Nanobody substitutions against an MmcQ/YjbR family DNA-binding protein

The target is an MmcQ/YjbR family DNA-binding protein from the Terrabacteria group. Its site spans strands and loops, where aromatic and aliphatic side chains lie alongside several arginines and a lysine.

Target sequence: MTYERFRRLCLAQPEAEQVETWGEATFRVRGRIFAIASPEGQSVSLKASLDDQAGLVAMDPKTFSPSAYTGRFGWVRVRLAGLGVELGEKLVRNAWERTAPRRLVGQNARRR

Starting nanobody (VHH) sequence: EVQLVESGGGLVQAGGSLRLSCVASGITIEGDIMAWYRQPPGNERDWVATIYESRTVYADSVKGRFTVSRDNAKNTLYLQMNSLEPEDTATYYCWDFDYAIWGQGTLVTVSS

Here is the predicted structure of the unmutated complex.
């Protein structure tokens, strides 16, 4: 998928905002980062679990790898060119859910 | 309004111990990836230790001597420093990855 599509997926999450930090686009909910885009827009990092990271890397190691420094805590680096829209939507939603306050996640689930 | 404030630095003799505190205000640090960094005089800021949930990771130079911990009820990150060496002399900084914010630092001076 393109960076613009990824950006829109992030900003579609409840209370999501984009904040520039050190020349990188960070995507946040209530101030906490759930996604970071590289300056060139070719790759992103997403908050995930160690289990999900391992599964993604095993499935497609050219698209998915552990993020630098934070990969040991479940963050996954994603090459956007290899990321399909359907999986991207799921990964962005899961990153947001792992980051948002539990009350906001519960409110969002009731609105579906 | 969002701040990390370090304290507990000071002058200590080699072999001594100090406990640093990092009190967060305007945010809740529970569940965040948090770290201690240090900047020796005239040098770059070096990573010291990271905590995420119950997992901790240390730089080789401090492993076995330093312990990072978190008290969620007090919204405070700690660094227990034992067996201090003159090479541990630095300004110590608290870092919250989830919010991408630094504390202002606390100076530790270890005399021989």
């Amino acid at each position: 998928m393109t960076y613009e599509r990824f950006r829109r997926l992030c900003l579609a999450q409840p209370e999501a905002e984009q904040v520039e930090t050190w020349g990188e686009a960070t995507f946040r909910v209530r101030g906490r980062i759930f996604a970071i885009a590289s300056p060139e827009g070719q790759s992103v990092s997403l908050k995930a679990s160690l289990d999900d990271q391992a599964g993604l890397v095993a499935m497609d190691p050219k698209t998915f790898s552990p993020s630098a420094y934070t990969g040991r805590f479940g963050w996954v680096r994603v090459r956007l060119a290899g990321l399909g829209v359907e999986l991207g939507e799921k990964l962005v939603r899961n990153a947001w859910e792992r980051t948002a306050p539990r009350r906001l996640v519960g409110q969002n689930a009731r609105r579906r | 309004e969002v701040q990390l404030v370090e304290s507990g630095g000071g002058l200590v003799q080699a072999g001594g111990s100090l406990r640093l505190s990092c009190v967060a205000s305007g945010i809740t640090i529970e569940g965040d990836i948090m770290a201690w960094y240090r900047q020796p005089p005239g040098n770059e800021r070096d990573w010291v230790a990271t905590i995420y949930e119950s997992r901790t990771v240390y730089a080789d130079s401090v492993k076995g001597r330093f312990t990072v911990s978190r008290d969620n009820a007090k919204n405070t990150l700690y660094l227990q420093m034992n067996s201090l060496e003159p090479e541990d002399t630095a300004t110590y900084y608290c870092w919250d990855f989830d919010y991408a914010i630094w504390g202002q630092g606390t100076l530790v001076t270890v005399s021989s």

Every structure and outcome here is predicted, and none rests on a binding measurement. Numbering runs sequentially along each chain and follows no antibody scheme. Each variant is made from, and compared with, the best design so far, called the incumbent.

The first variant has phenylalanine in place of Tyr99 in CDR3, and it is about level with the starting design by the score. Both rings pack against target Gly31 and Arg32, and the backbone hydrogen bond to target Arg28 persists. Only the tyrosine's hydrogen bond to Arg32 disappears, so the hydroxyl seems to add little. The starting design remains the incumbent.

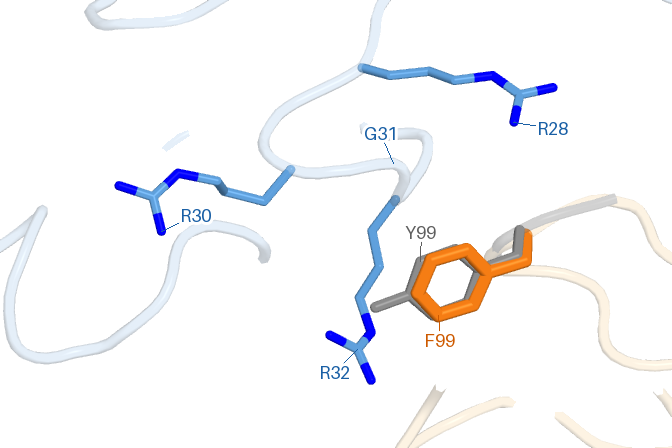
Phenylalanine (orange) in place of Tyr99 (gray), with target Arg28, Gly31 and Arg32 (blue). The close-ups each come from a single predicted structure, whose polar contacts are dashed; the text goes by what most predictions agree on, which may be fewer bonds.

Leucine in place of Phe97, also in CDR3, is predicted to destabilize the complex greatly. The phenylalanine lies against target Ile36, Thr70 and Trp75, whereas the variant cannot be placed reliably on the target. Leucine is hydrophobic too, so this patch probably needs the breadth of a ring.

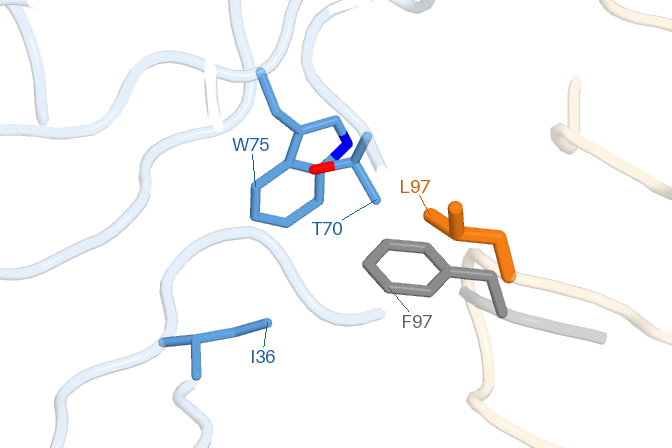
Leucine in place of Phe97, with target Ile36, Thr70 and Trp75.

With asparagine in place of Thr50 in CDR2, predicted binding is essentially unchanged. Either small polar side chain rests against target Phe73, and the substitution is not carried forward.

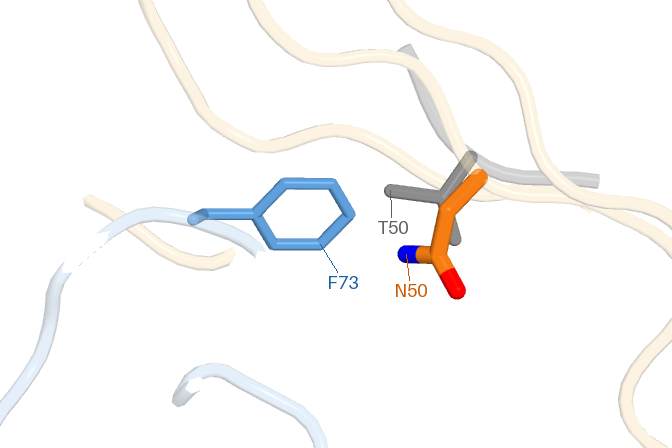
Asparagine in place of Thr50, beside target Phe73.

Phenylalanine in place of Tyr52 in CDR2 ties with the incumbent by the score. The ring meets target Phe73 with or without its hydroxyl, which suggests that the contact is mainly nonpolar. Tyr52 stays.

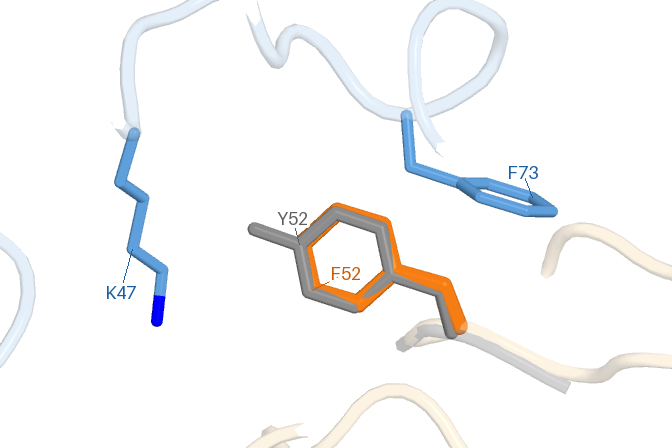
Phenylalanine in place of Tyr52, with target Lys47 and Phe73.

A variant with threonine in place of the binder's Ile33, in CDR1, is expected to be a weaker binder. Isoleucine packs against target Phe73, but with threonine the binding arrangement is uncertain. Threonine keeps the branched shape while being smaller and more polar, which probably makes it a poorer partner for the ring.

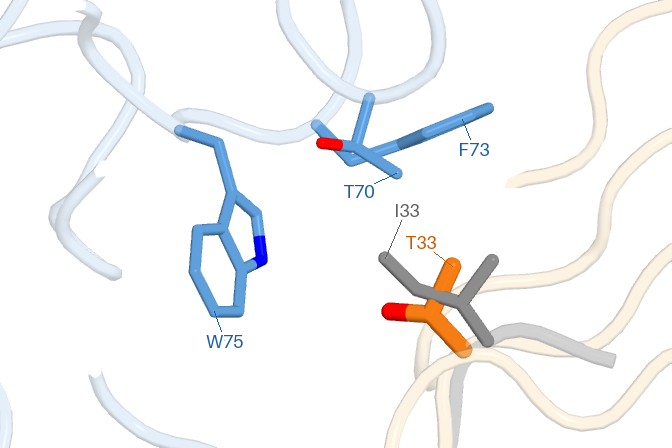
Threonine in place of binder Ile33, with target Thr70, Phe73 and Trp75.

The next variant combines aspartate in place of Thr28, isoleucine in place of Arg55 and phenylalanine in place of Tyr99, and it is superior by the score. In CDR1, Asp28 keeps the backbone hydrogen bond that threonine makes to target Arg32. In CDR2, Arg55 touches target Leu50 and hydrogen-bonds to the backbone of target Arg72, while Ile55 instead joins the residues around target Phe73. Phe99 again keeps the tyrosine's contacts except for the hydrogen bond to Arg32.

Adding a negative charge and removing a positive one may suit this basic site, and the new hydrophobic contact may help, but no single substitution can take the credit. All three are carried forward in the new incumbent.

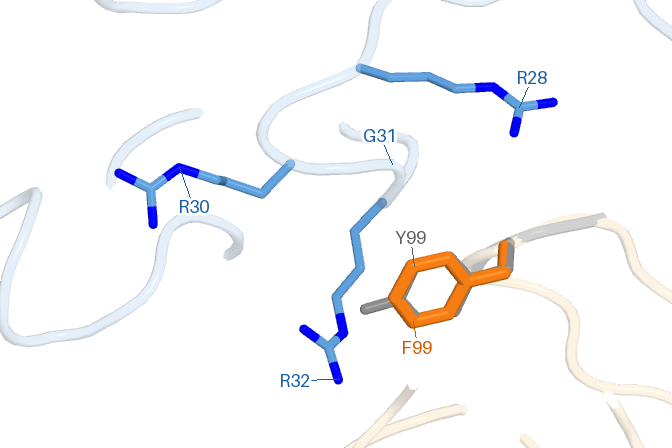
Phenylalanine in place of Tyr99, with target Arg28, Gly31 and Arg32.

Aspartate in place of Phe99 is far inferior by the score. The ring that covers target Gly31 and Arg32 is gone, and no dependable model of the complex emerges. A carboxylate might seem a natural partner for the nearby arginines, but this position appears to need a broad packing surface more than a charge.

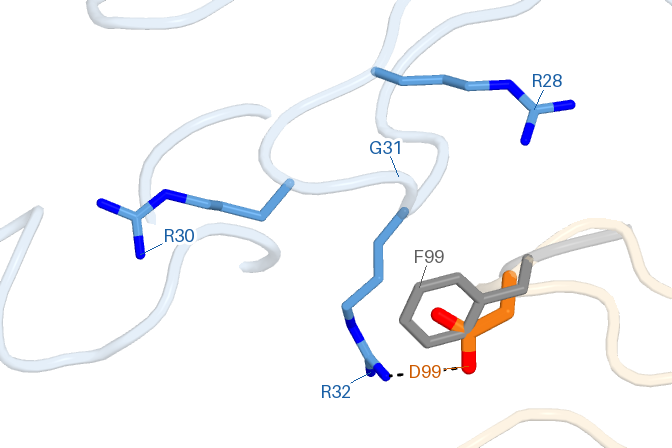
Aspartate in place of Phe99, with target Arg28, Gly31 and Arg32.

Together, phenylalanine in place of the binder's Ile33, tryptophan in place of Ile55 and methionine in place of Asp98 are predicted to destabilize the complex severely. In the incumbent, both isoleucines touch target Phe73. Asp98, in CDR3, lies against target Arg32, forms a salt bridge with target Lys47 and shares a backbone-to-backbone hydrogen bond with the target's own Ile33. The variant's contacts cannot be assigned with confidence. Crowding around Phe73 and loss of the salt bridge are both plausible causes, and this variant cannot separate them.

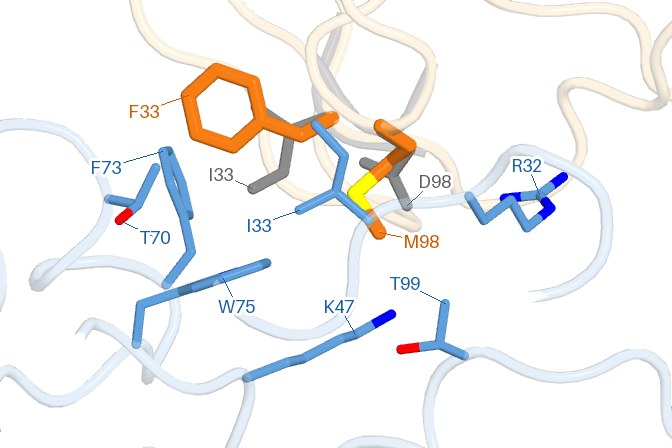
Methionine in place of Asp98 and phenylalanine in place of binder Ile33, with target Arg32, Ile33, Lys47 and Phe73.

Leucine in place of Phe97, now made on the current incumbent, is expected to give a much weaker binder. Here phenylalanine touches target Trp22, Thr70 and Trp75, and leucine reaches only Thr70 and Trp75. A similar result in both backgrounds supports the inference that leucine fills this space less well than a flat aromatic ring.

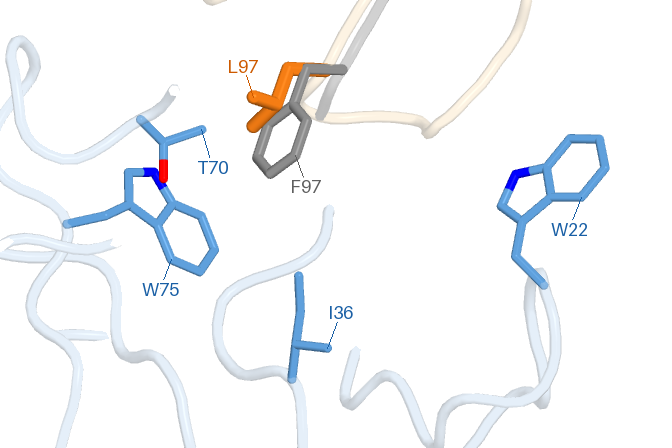
Leucine in place of Phe97, with target Trp22, Ile36, Thr70 and Trp75.

Alanine in place of Phe99 leaves the design far inferior by the score. Its position on the target is unresolved, and a methyl group could hardly cover target Gly31 and Arg32 as the ring does. Since alanine is neutral, loss of the ring probably explains much of the aspartate result too.

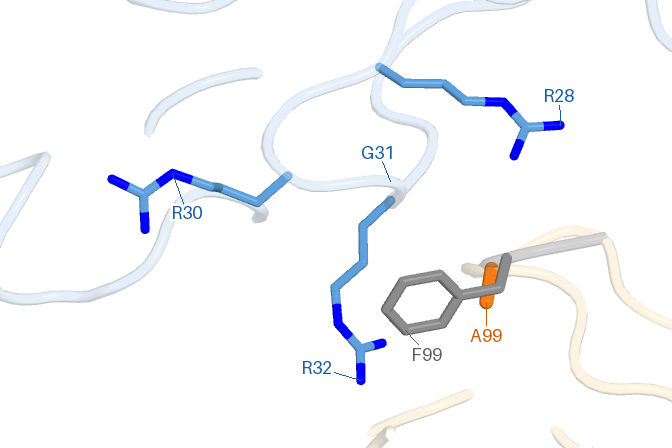
Alanine in place of Phe99, with target Arg28, Gly31 and Arg32.

Valine in place of the binder's Ile33 is predicted to destabilize the complex. Valine still contacts target Phe73 but is one carbon smaller and may fit less snugly. It adds no polarity, so size seems to matter here in its own right.

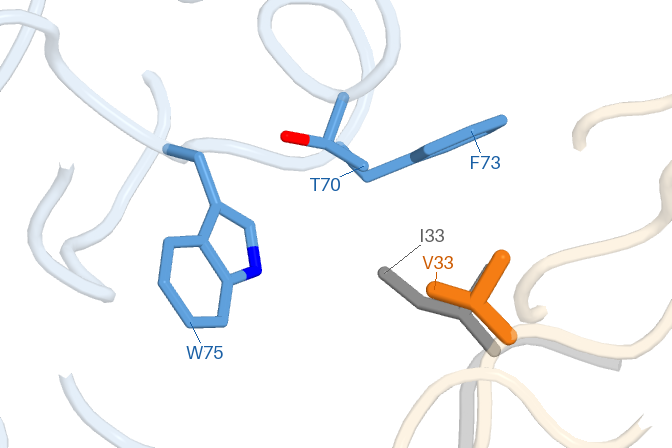
Valine in place of binder Ile33, with target Thr70, Phe73 and Trp75.

Asparagine in place of Thr50, repeated on the current incumbent, is superior by the score and is carried forward. Both residues touch target Phe73, so the contacts do not explain the gain. The same substitution is neutral in the starting design, which suggests that it depends on the intervening changes, perhaps on Ile55 lying against the same ring.

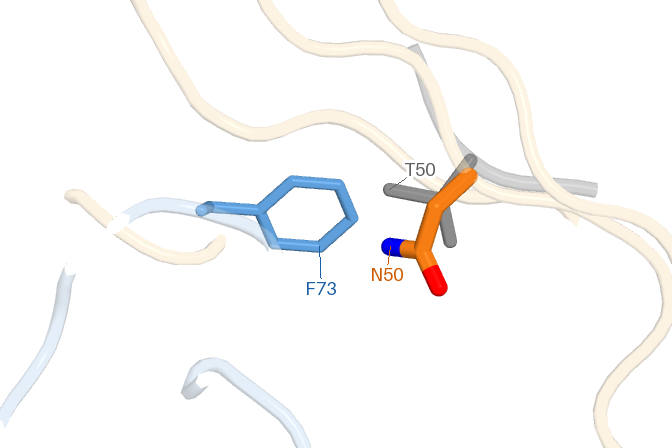
Asparagine in place of Thr50, beside target Phe73.

A variant with lysine in place of Phe97 is expected to be a far weaker binder. The incumbent's ring sits among target Trp22, Ile36, Thr70 and Trp75, while the variant has no well-defined bound arrangement. Burying a positive charge in this largely nonpolar patch would probably add to the cost of losing the ring.

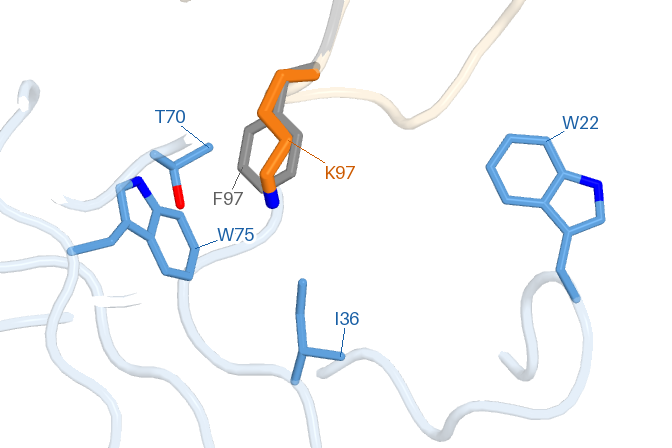
Lysine in place of Phe97, with target Trp22, Ile36, Thr70 and Trp75.

Tyrosine in place of the binder's Ile33 is predicted to destabilize the complex strongly. Tyrosine touches target Thr70 and Phe73, just as isoleucine does in this incumbent, but binder Val57 in CDR2 loses its contact with Phe73. The bulkier side chain may disturb the way its neighbors close around that ring.

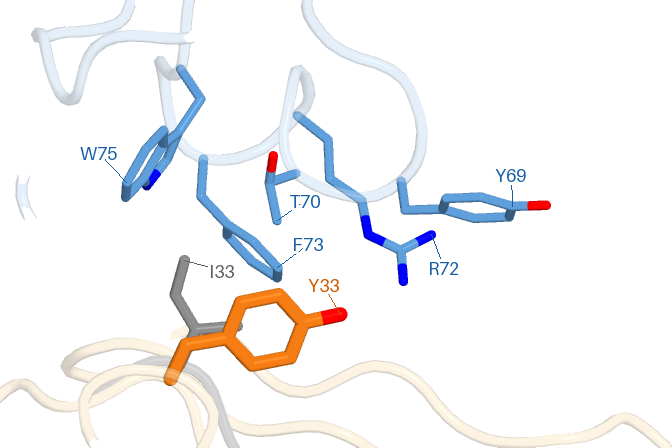
Tyrosine in place of binder Ile33, with target Thr70, Arg72, Phe73 and Trp75.

With tyrosine in place of Ile55, the design is inferior by the score. Isoleucine rests on target Phe73, whereas tyrosine finds no lasting partner on the target. Binder Val57 also comes away from Phe73, and binder Phe97 from target Trp22, so the disturbance extends beyond the substituted position.

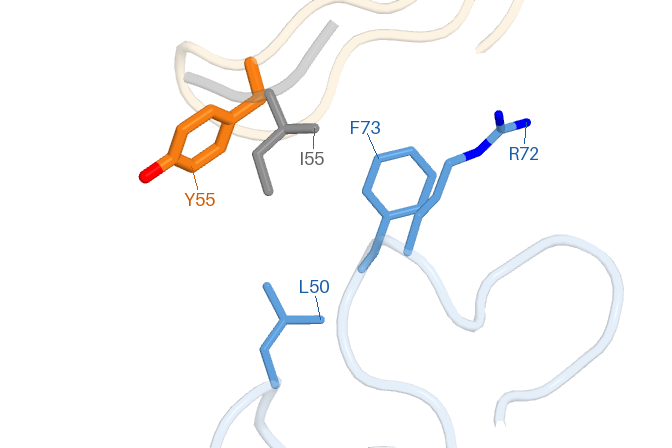
Tyrosine in place of Ile55, with target Leu50, Arg72 and Phe73.

Phenylalanine in place of Ile55 is expected to make a weaker binder. This ring also fails to settle against the target, and both position 55 and binder Val57 lose touch with target Phe73. The shared result points to the size or shape of the ring, more than tyrosine's hydroxyl, as the likely problem. Ile55 is retained.

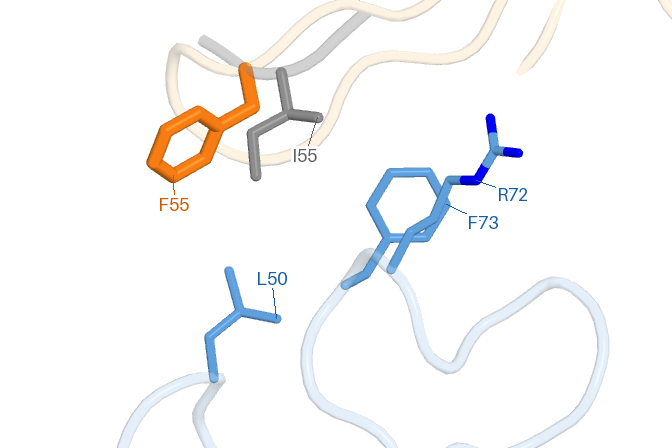
Phenylalanine in place of Ile55, with target Leu50, Arg72 and Phe73.

Arginine in place of the binder's Ile33 is inferior by a wide margin in the score. Isoleucine's packing against target Thr70 and Phe73 gives way to a complex too uncertain to interpret. A long, positively charged side chain probably suits neither this compact contact nor the basic surface around it.

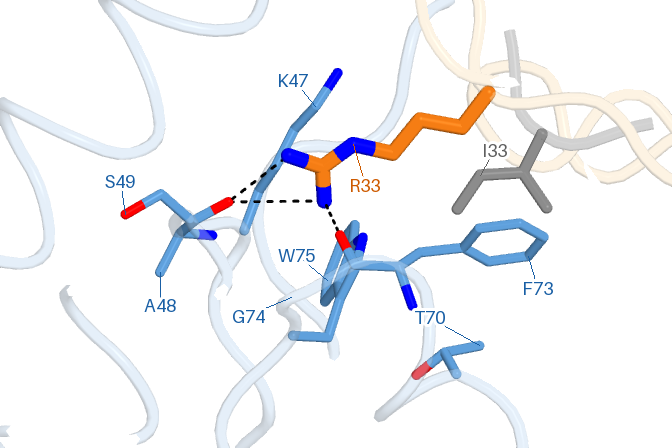
Arginine in place of binder Ile33, with target Lys47, Thr70, Phe73 and Trp75.

Serine in place of Asp32, in CDR1, is predicted to stabilize the complex, and this variant becomes the incumbent. The aspartate's salt bridge with target Arg32 is replaced by a hydrogen bond from serine. That arginine also gains a backbone hydrogen bond from binder Glu30 and a salt bridge with binder Asp98, while binder Phe97 loses contact with target Trp22. The smaller, neutral residue may free the arginine to engage CDR1 and CDR3 together, outweighing the lost interactions.

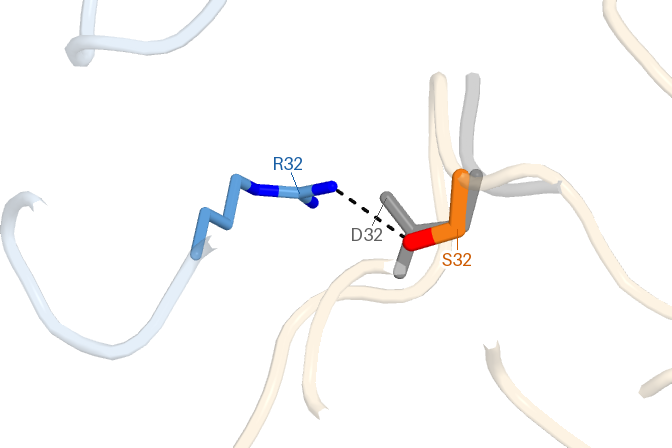
Serine in place of binder Asp32, beside target Arg32.

This last incumbent is the best design overall and is far superior to the start by the score. It carries aspartate in place of Thr28, serine in place of Asp32, asparagine in place of Thr50, isoleucine in place of Arg55 and phenylalanine in place of Tyr99, and its interface is predicted with confidence.

Final sequence: EVQLVESGGGLVQAGGSLRLSCVASGIDIEGSIMAWYRQPPGNERDWVANIYESITVYADSVKGRFTVSRDNAKNTLYLQMNSLEPEDTATYYCWDFDFAIWGQGTLVTVSS

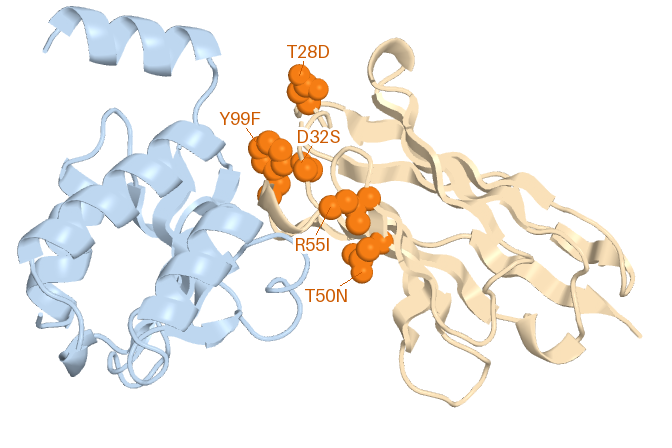
The whole final complex, with the target in pale blue, the binder in pale orange and the side chains that differ from the start as orange spheres.

Against this target, the predictions favor aromatic rings at CDR3 positions 97 and 99. Phe97 covers target Ile36, Thr70 and Trp75, and either phenylalanine or tyrosine at 99 lies over target Gly31 and Arg32. Binder Trp95 and Ala100 pack against target Trp22, although neither is varied here.

Around target Phe73, the predictions favor a close-fitting cluster of binder residues: isoleucine at 33 and 55, either tyrosine or phenylalanine at 52, the unchanged Val57 and, in this setting, asparagine at 50. Target Arg32 appears best served by a shared polar network, made of serine at binder position 32, the CDR1 backbone and Asp98, which also pairs with target Lys47. The choices to avoid, by the same predictions, are small, aliphatic or charged replacements for the CDR3 rings, aromatic rings at 55, and side chains at 33 that are smaller, bulkier or more polar than isoleucine.